The target is a bacterial CdiA-CT RNase A domain-containing protein from Eubacteriales.

Target sequence: MTFEQYKKRKEAIAGWYDTYVNETYTKLSRFGHLMEYHLNKSDRYLMGRCKRIHKNTSSFVGTPEDVMALIRGCLLENREELIEYLANEEDTEPWELVGVIHGNITGKVITTSPEHDWKQGALPCSEYLISIKKDPHAANHFVITSAYPFF

Starting minibinder: NERVERLRERLQRLLERVDDPAERRQAEELLEALEKAGGDEEAILIVASLYRRFAKRVRSKRRFRQ

The predicted pose of the binder on its target:
Amino acid sequence: MTFEQYKKRKEAIAGWYDTYVNETYTKLSRFGHLMEYHLNKSDRYLMGRCKRIHKNTSSFVGTPEDVMALIRGCLLENREELIEYLANEEDTEPWELVGVIHGNITGKVITTSPEHDWKQGALPCSEYLISIKKDPHAANHFVITSAYPFF
Amino acid sequence: NERVERLRERLQRLLERVDDPAERRQAEELLEALEKAGGDEEAILIVASLYRRFAKRVRSKRRFRQ
Repeated sequence: MTFEQYKKRKEAIAGWYDTYVNETYTKLSRFGHLMEYHLNKSDRYLMGRCKRIHKNTSSFVGTPEDVMALIRGCLLENREELIEYLANEEDTEPWELVGVIHGNITGKVITTSPEHDWKQGALPCSEYLISIKKDPHAANHFVITSAYPFF
Repeated sequence: NERVERLRERLQRLLERVDDPAERRQAEELLEALEKAGGDEEAILIVASLYRRFAKRVRSKRRFRQ
């Protein structure tokens, strides 16, 4: 893609992005995976899942509405970079957007690290990650595949 | 330029968390490329794309302290 083609695509995506971000993040169906695996999960639940999938597991602690607002705020704060990512056809891989947990929300993580003694419970976590994938069939050309606290 | 400042902040934050000498050198090279780009939008786009791939690779190696 030429730089001029990129600039034209960037303008088109900006229009879709502003419309989509304001309207679709509040729908619970788009956050079903988030709610099932990463929202208000107990330490015991996270430990069980960590054993099953052999990866760190984590949960936000807060209301669904507050977590959705946190994620939407991060996307709005990073609007220009997201639009650039979507417009650049050479960026073919999923993108990870990192944000800081704030407000009435906390985050916690169960890790596979040998240094993490699970008897102490989940470790507090102040950062979170939004995993974004390009999807030409979505209205704003992307979907959030996951969001979760991470170390 | 606000876009350049945000990318610089991301690279500096990455440097604060990375101890591997090769990874630190790559982050420093990206910062140098960003400063050399100045107001060149195409150069900034290239650096931003390289940063996204690099940062994802660094996090993948860490894998939540596996």

Every structure and mutation effect here is inferred from computer prediction, not measured.

## Binder positions 41 and 64

Are p.Glu41Arg and p.Phe64Ser tolerated in the template, the best design so far? Glu41 rests against target Phe3, and Phe64 against target Tyr148.

No, predicted affinity falls. Arg41 still meets Phe3, but Ser64 only grazes the target. Losing the aromatic contact may matter, though the two effects cannot be separated.

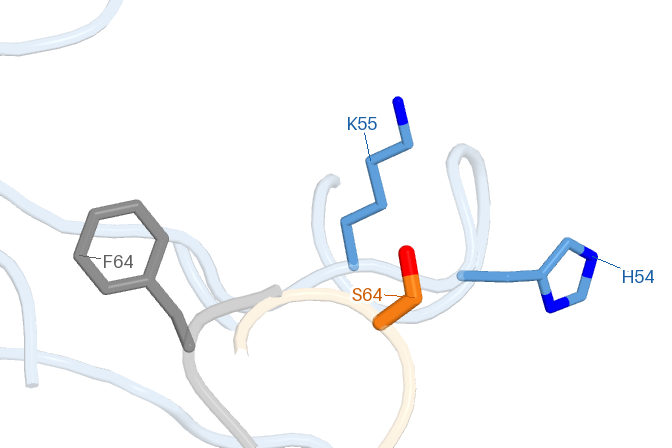
Superimposed binders show p.Phe64Ser near target His54 and Lys55, with the old side chain gray, the new orange and target residues blue. Throughout, dashed lines are the polar contacts of just the one model drawn; some don't hold up in repeat predictions, and the text doesn't count them.

## Binder position 6

Does p.Arg6Ala hurt or help? Arg6 hydrogen-bonds to target Asn78 and the backbone of target Glu77.

It hurts predicted binding. Ala6 makes no lasting contact, and losing those bonds probably explains the decline.

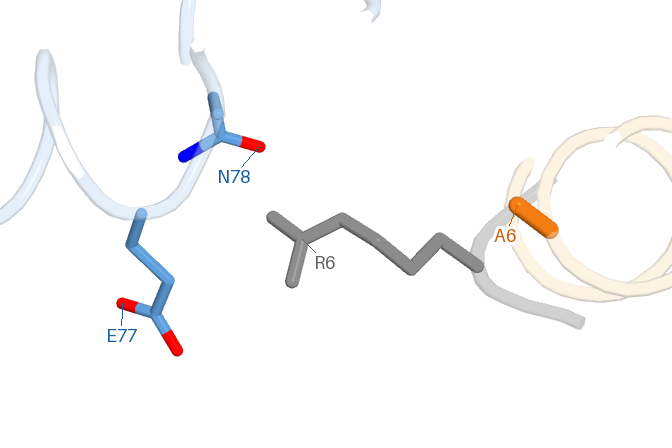
Target Glu77 and Asn78 are shown with p.Arg6Ala.

## Binder positions 48 and 66

Would skipping p.Ala48Tyr with p.Gln66Asn mean missing a better binder? Ala48 brushes target Glu84, and Gln66 brushes target Thr112 and Ser113.

No, predicted binding drops sharply. Tyr48 meets target Glu81 and Asn66 hydrogen-bonds to target Thr57 and Ser58, while binder Leu45 and Lys56 each lose a contact. The bulky tyrosine may disturb how its helix sits, but neither mutation is tested alone.

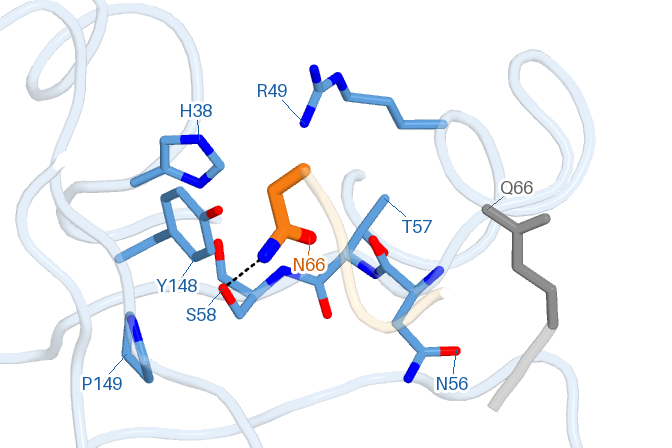
Superimposed binders show p.Gln66Asn near target His38, Thr57, Ser58 and Tyr148.

## Binder positions 10 and 52

Can the binder tolerate p.Arg10Gly with p.Arg52Tyr? Arg10 hydrogen-bonds to target Asn78 and forms a salt bridge with target Glu81. Arg52 lies against target Tyr85 and Trp95 and pairs with target Asp91.

No, predicted affinity falls steeply, and the binder cannot be placed reliably. Removing two salt bridges may be responsible, and glycine could also weaken the first helix.

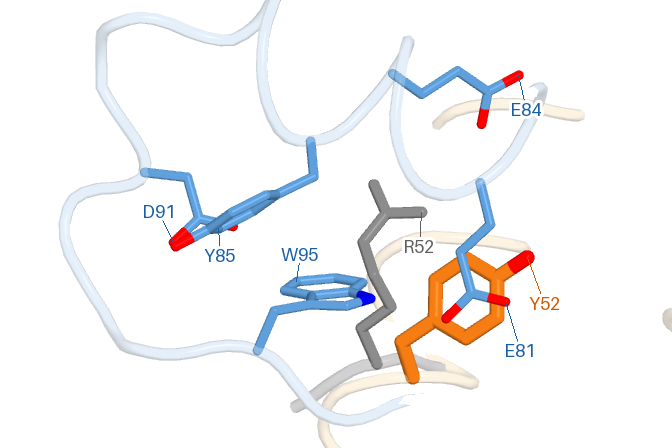
Target Glu81, Tyr85, Asp91 and Trp95 are shown with p.Arg52Tyr.

## Binder positions 3 and 63

Do p.Arg3Tyr and p.Arg63His hurt or help? Arg3 forms a salt bridge with target Glu84, while Arg63 scarcely reaches target Asn56.

Together they hurt predicted binding. Tyr3 touches Glu84 without the charge pairing. His63 bonds through its backbone to Asn56 and meets target Tyr148 and Phe150. These contacts do not reveal which mutation is costly.

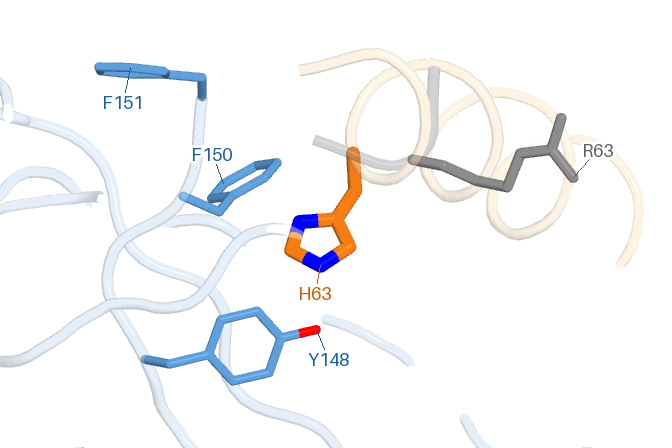
Target Tyr148, Phe150 and Phe151 are shown with p.Arg63His.

## Binder position 10

Would leaving out p.Arg10Val cost us a better binder? It replaces the arginine bonded to target Asn78 and Glu81.

No, predicted binding declines. Val10 holds no stable contact, suggesting that this site needs arginine's reach and charge.

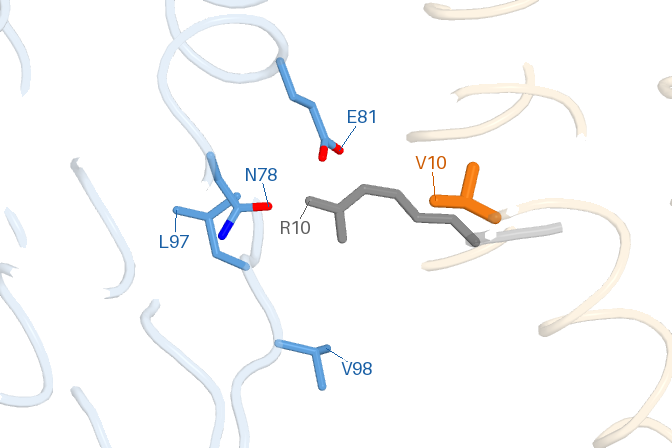
Target Asn78 and Glu81 are shown with p.Arg10Val.

## Binder position 63

Is p.Arg63Gly tolerated? Arg63, in the binder's tail, only skims target Asn56.

Yes, and predicted affinity improves, so this variant becomes the template. Gly63 and binder Arg62 both use their backbones to hydrogen-bond with Asn56, and binder Phe64 gains contact with target Val109. Glycine's flexibility probably lets the tail settle closer.

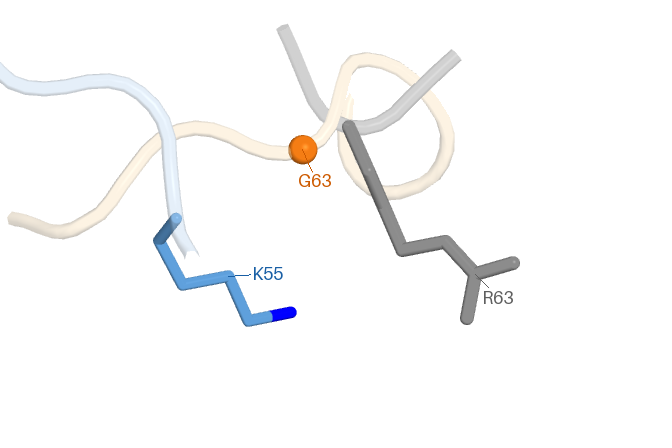
Target Lys55 is shown with p.Arg63Gly.

## Binder positions 56 and 62

Do p.Lys56Ile and p.Arg62Phe help or hurt? Lys56 lies against target Pro94 and Glu96. Arg62 touches target Phe151 and bonds through its backbone to target Asn56.

They hurt predicted binding. Ile56 adds contact with target Trp95, but Phe62 finds no steady partner and binder Gly63 loses its bond to Asn56. A loosened tail is one plausible cause.

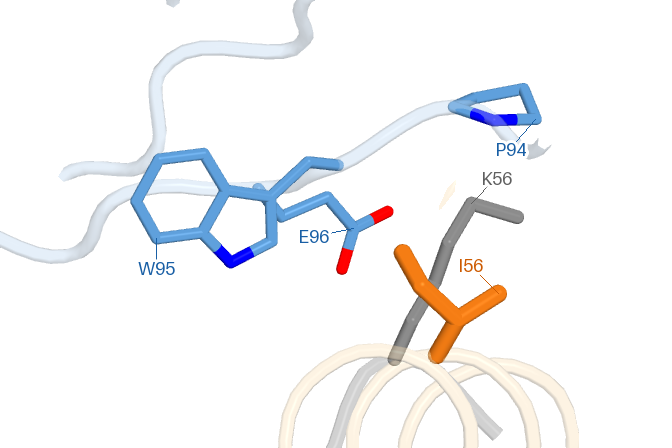
Target Pro94, Trp95 and Glu96 are shown with p.Lys56Ile.

## Binder position 3

Would omitting p.Arg3Leu mean overlooking a better binder? Arg3 pairs with target Glu84 but sits near positively charged target Lys10.

No, predicted binding is about the same, and the template stays. Leu3 nestles against target Glu81 and Glu84, and binder Arg52 takes up the salt bridge to Glu84. This, with less repulsion, may offset the loss.

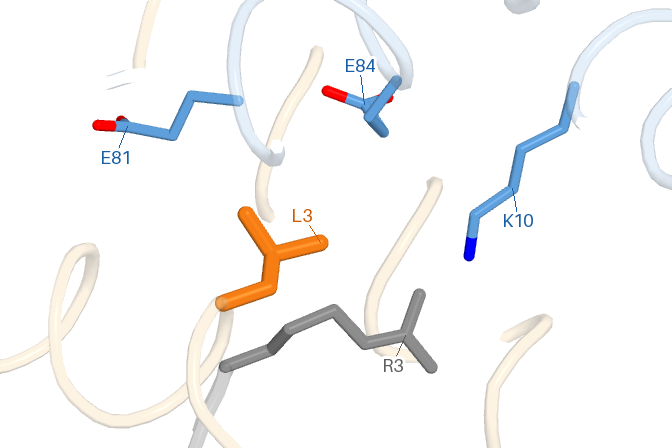
Target Lys10, Glu81 and Glu84 are shown with p.Arg3Leu.

## Binder positions 41 and 59

Are p.Glu41Val and p.Arg59Phe tolerated? Glu41 touches target Phe3. Arg59 pairs with target Glu96 and lies against target Val98 and Phe150.

Yes, predicted affinity is roughly unchanged, so neither is adopted. Val41 still touches Phe3, while Phe59 keeps arginine's neighbours and adds target Leu129. Hydrophobic packing may compensate for the salt bridge.

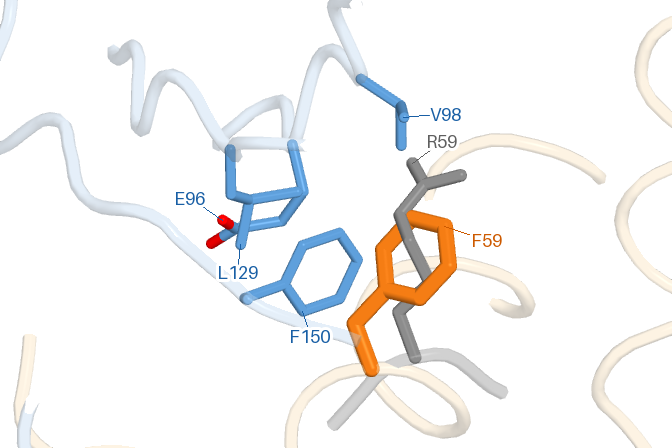
Target Glu96, Val98, Leu129 and Phe150 are shown with p.Arg59Phe.

## Binder positions 56 and 65

Do p.Lys56His and p.Arg65Asp hurt or help? Lys56 contacts target Pro94 and Glu96. Arg65 touches target Ile53 and Lys55 and shares a backbone bond with target Asn56, but lies near target Arg49, a like charge.

They help predicted binding, and both enter the template. His56 adds a hydrogen bond to Glu96. Asp65 keeps the backbone bond and forms a salt bridge with Arg49, turning repulsion into attraction. Either or both could account for the gain.

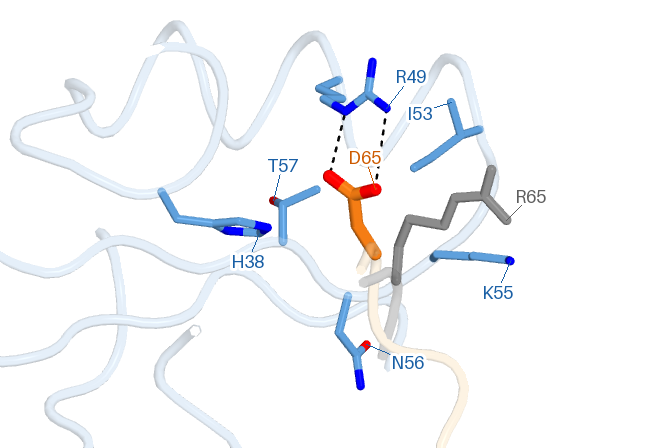
Target Arg49, Ile53, Asn56 and Thr57 are shown with p.Arg65Asp.

## Binder positions 45 and 66

Would dropping p.Leu45Val with p.Gln66Pro mean missing a better binder? Leu45 touches target Phe3, Tyr6 and Asn88. Gln66 rests on target Tyr148, its backbone bonded to target His33, His38 and Ser146.

Yes, predicted binding improves, and both join the template. Val45 retains only Tyr6, and Pro66 loses the Ser146 bond. Contacts alone do not explain the gain, though proline may stiffen the tail in a useful shape.

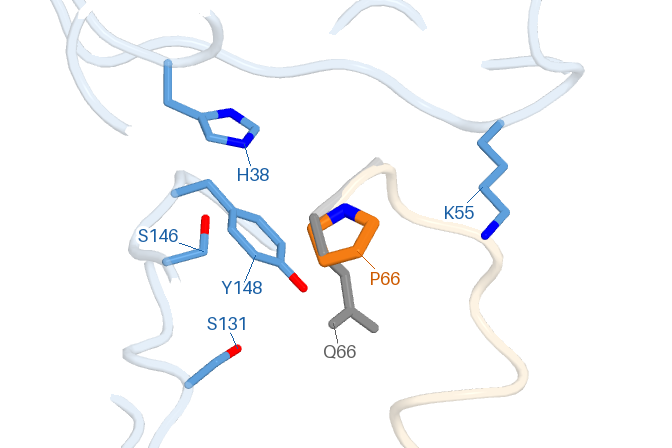
Target His38, Ser146 and Tyr148 are shown with p.Gln66Pro.

## Binder position 52

Is p.Arg52Tyr tolerated alone? Arg52 lies against target Tyr85 and Trp95 and pairs with target Asp91.

No, predicted affinity falls. Tyr52 touches all three and hydrogen-bonds to target Glu81, but this apparently cannot replace the salt bridge.

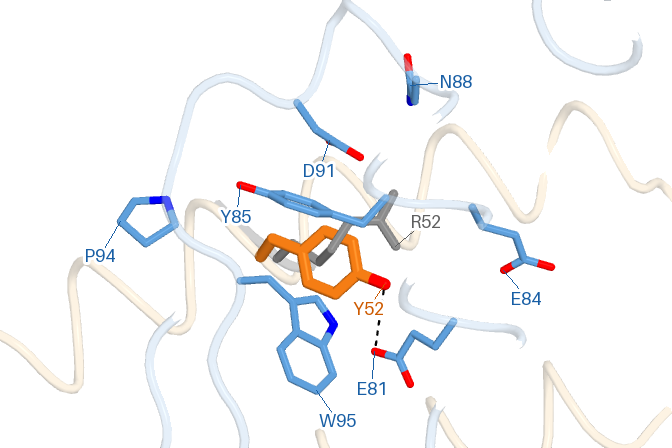
Target Glu81, Tyr85, Asp91 and Trp95 surround p.Arg52Tyr.

## Binder positions 45 and 56

Do p.Val45Leu and p.His56Ile help or hurt? Val45 touches target Tyr6, while His56 meets target Pro94 and hydrogen-bonds to target Glu96.

They hurt predicted binding. Leu45 regains target Phe3 and Asn88. Ile56 touches target Trp95 and Glu96 but gives up Pro94 and the hydrogen bond. Both Ile56 variants fare worse, hinting that a polar residue suits this site, though each carries another mutation.

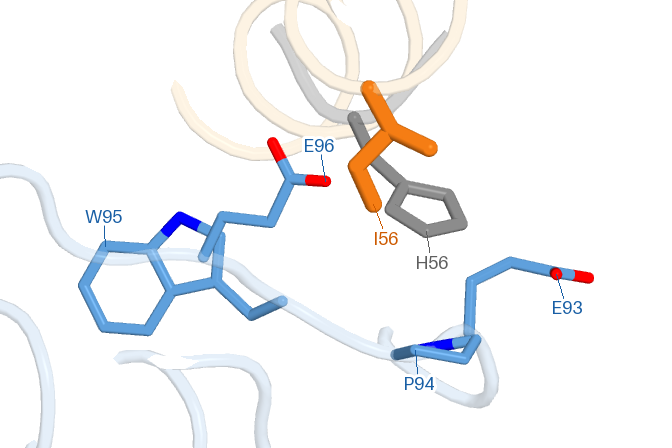
Target Pro94, Trp95 and Glu96 are shown with p.His56Ile.

## Binder positions 42 and 59

Would passing over p.Glu42Leu with p.Arg59Ile forfeit a better binder? Glu42 touches target Phe3. Arg59 pairs with target Glu96 and rests on target Phe150.

No, predicted binding is similar, and the template stands. Leu42 keeps the Phe3 contact, while Ile59 meets Glu96, Phe150 and target Leu129. Again, packing may substitute for charge pairing.

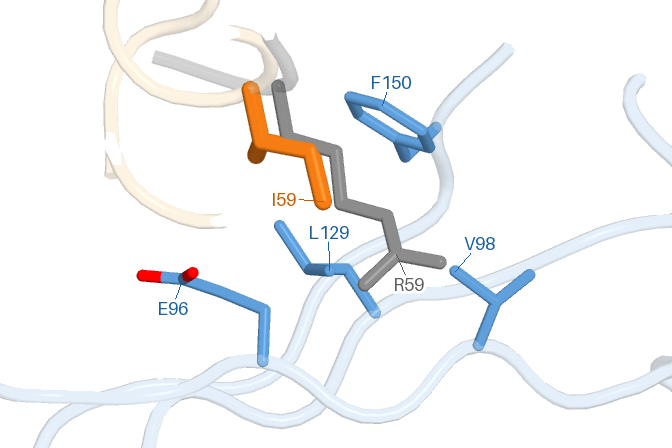
Target Glu96, Val98, Leu129 and Phe150 are shown with p.Arg59Ile.

## Binder position 41

Is p.Glu41Val tolerated alone? Glu41 leans on target Phe3.

Yes, predicted affinity hardly changes, and the template is kept. Val41 makes the same contact, which evidently needs no charge.

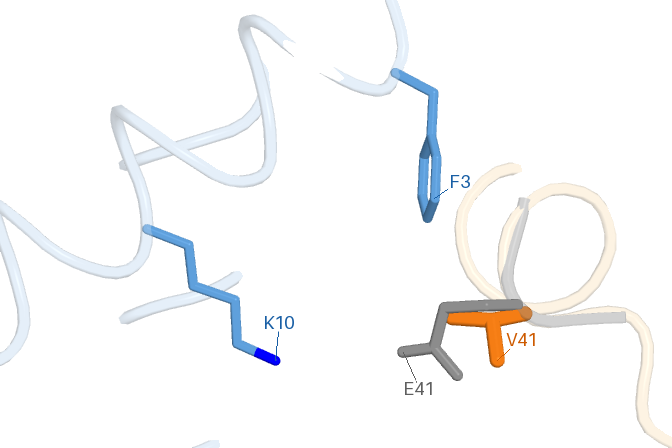
Target Phe3 and Lys10 are shown with p.Glu41Val.

## What the predictions favor

The best design carries p.Leu45Val, p.Lys56His, p.Arg63Gly, p.Arg65Asp and p.Gln66Pro. It has a confidently modelled interface and is predicted to bind far better than the start.

Final sequence: NERVERLRERLQRLLERVDDPAERRQAEELLEALEKAGGDEEAIVIVASLYRRFAHRVRSKRGFDP

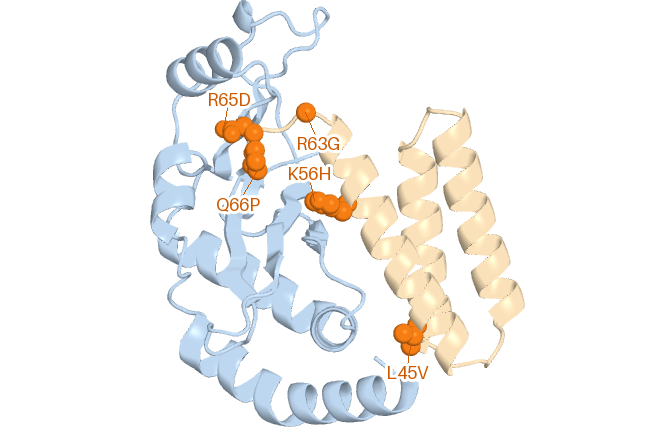
The final complex shows the target in pale blue, the binder in pale orange and the mutated side chains as orange spheres.

The predictions favor arginines at binder positions 6 and 10, facing target Glu81 and its neighbours, and at 52, pairing with target Asp91 beside Tyr85 and Trp95. They also favor glycine at 63, which appears to let the tail bond along target Asn56.

Support for other binder positions comes only from paired mutations: valine at 45 against target Tyr6, histidine at 56 bonding to target Glu96, arginine at 62 and phenylalanine at 64 near target Phe150 and Phe151, aspartate at 65 opposite target Arg49, and proline at 66 against target Tyr148. Binder positions 3, 41, 42 and 59 accept some hydrophobic replacements without predicted gain.

The predictions argue against replacing the arginines at 6, 10 and 52 and, less certainly, against a bulky residue at 48, isoleucine at 56 or a positive charge facing target Arg49.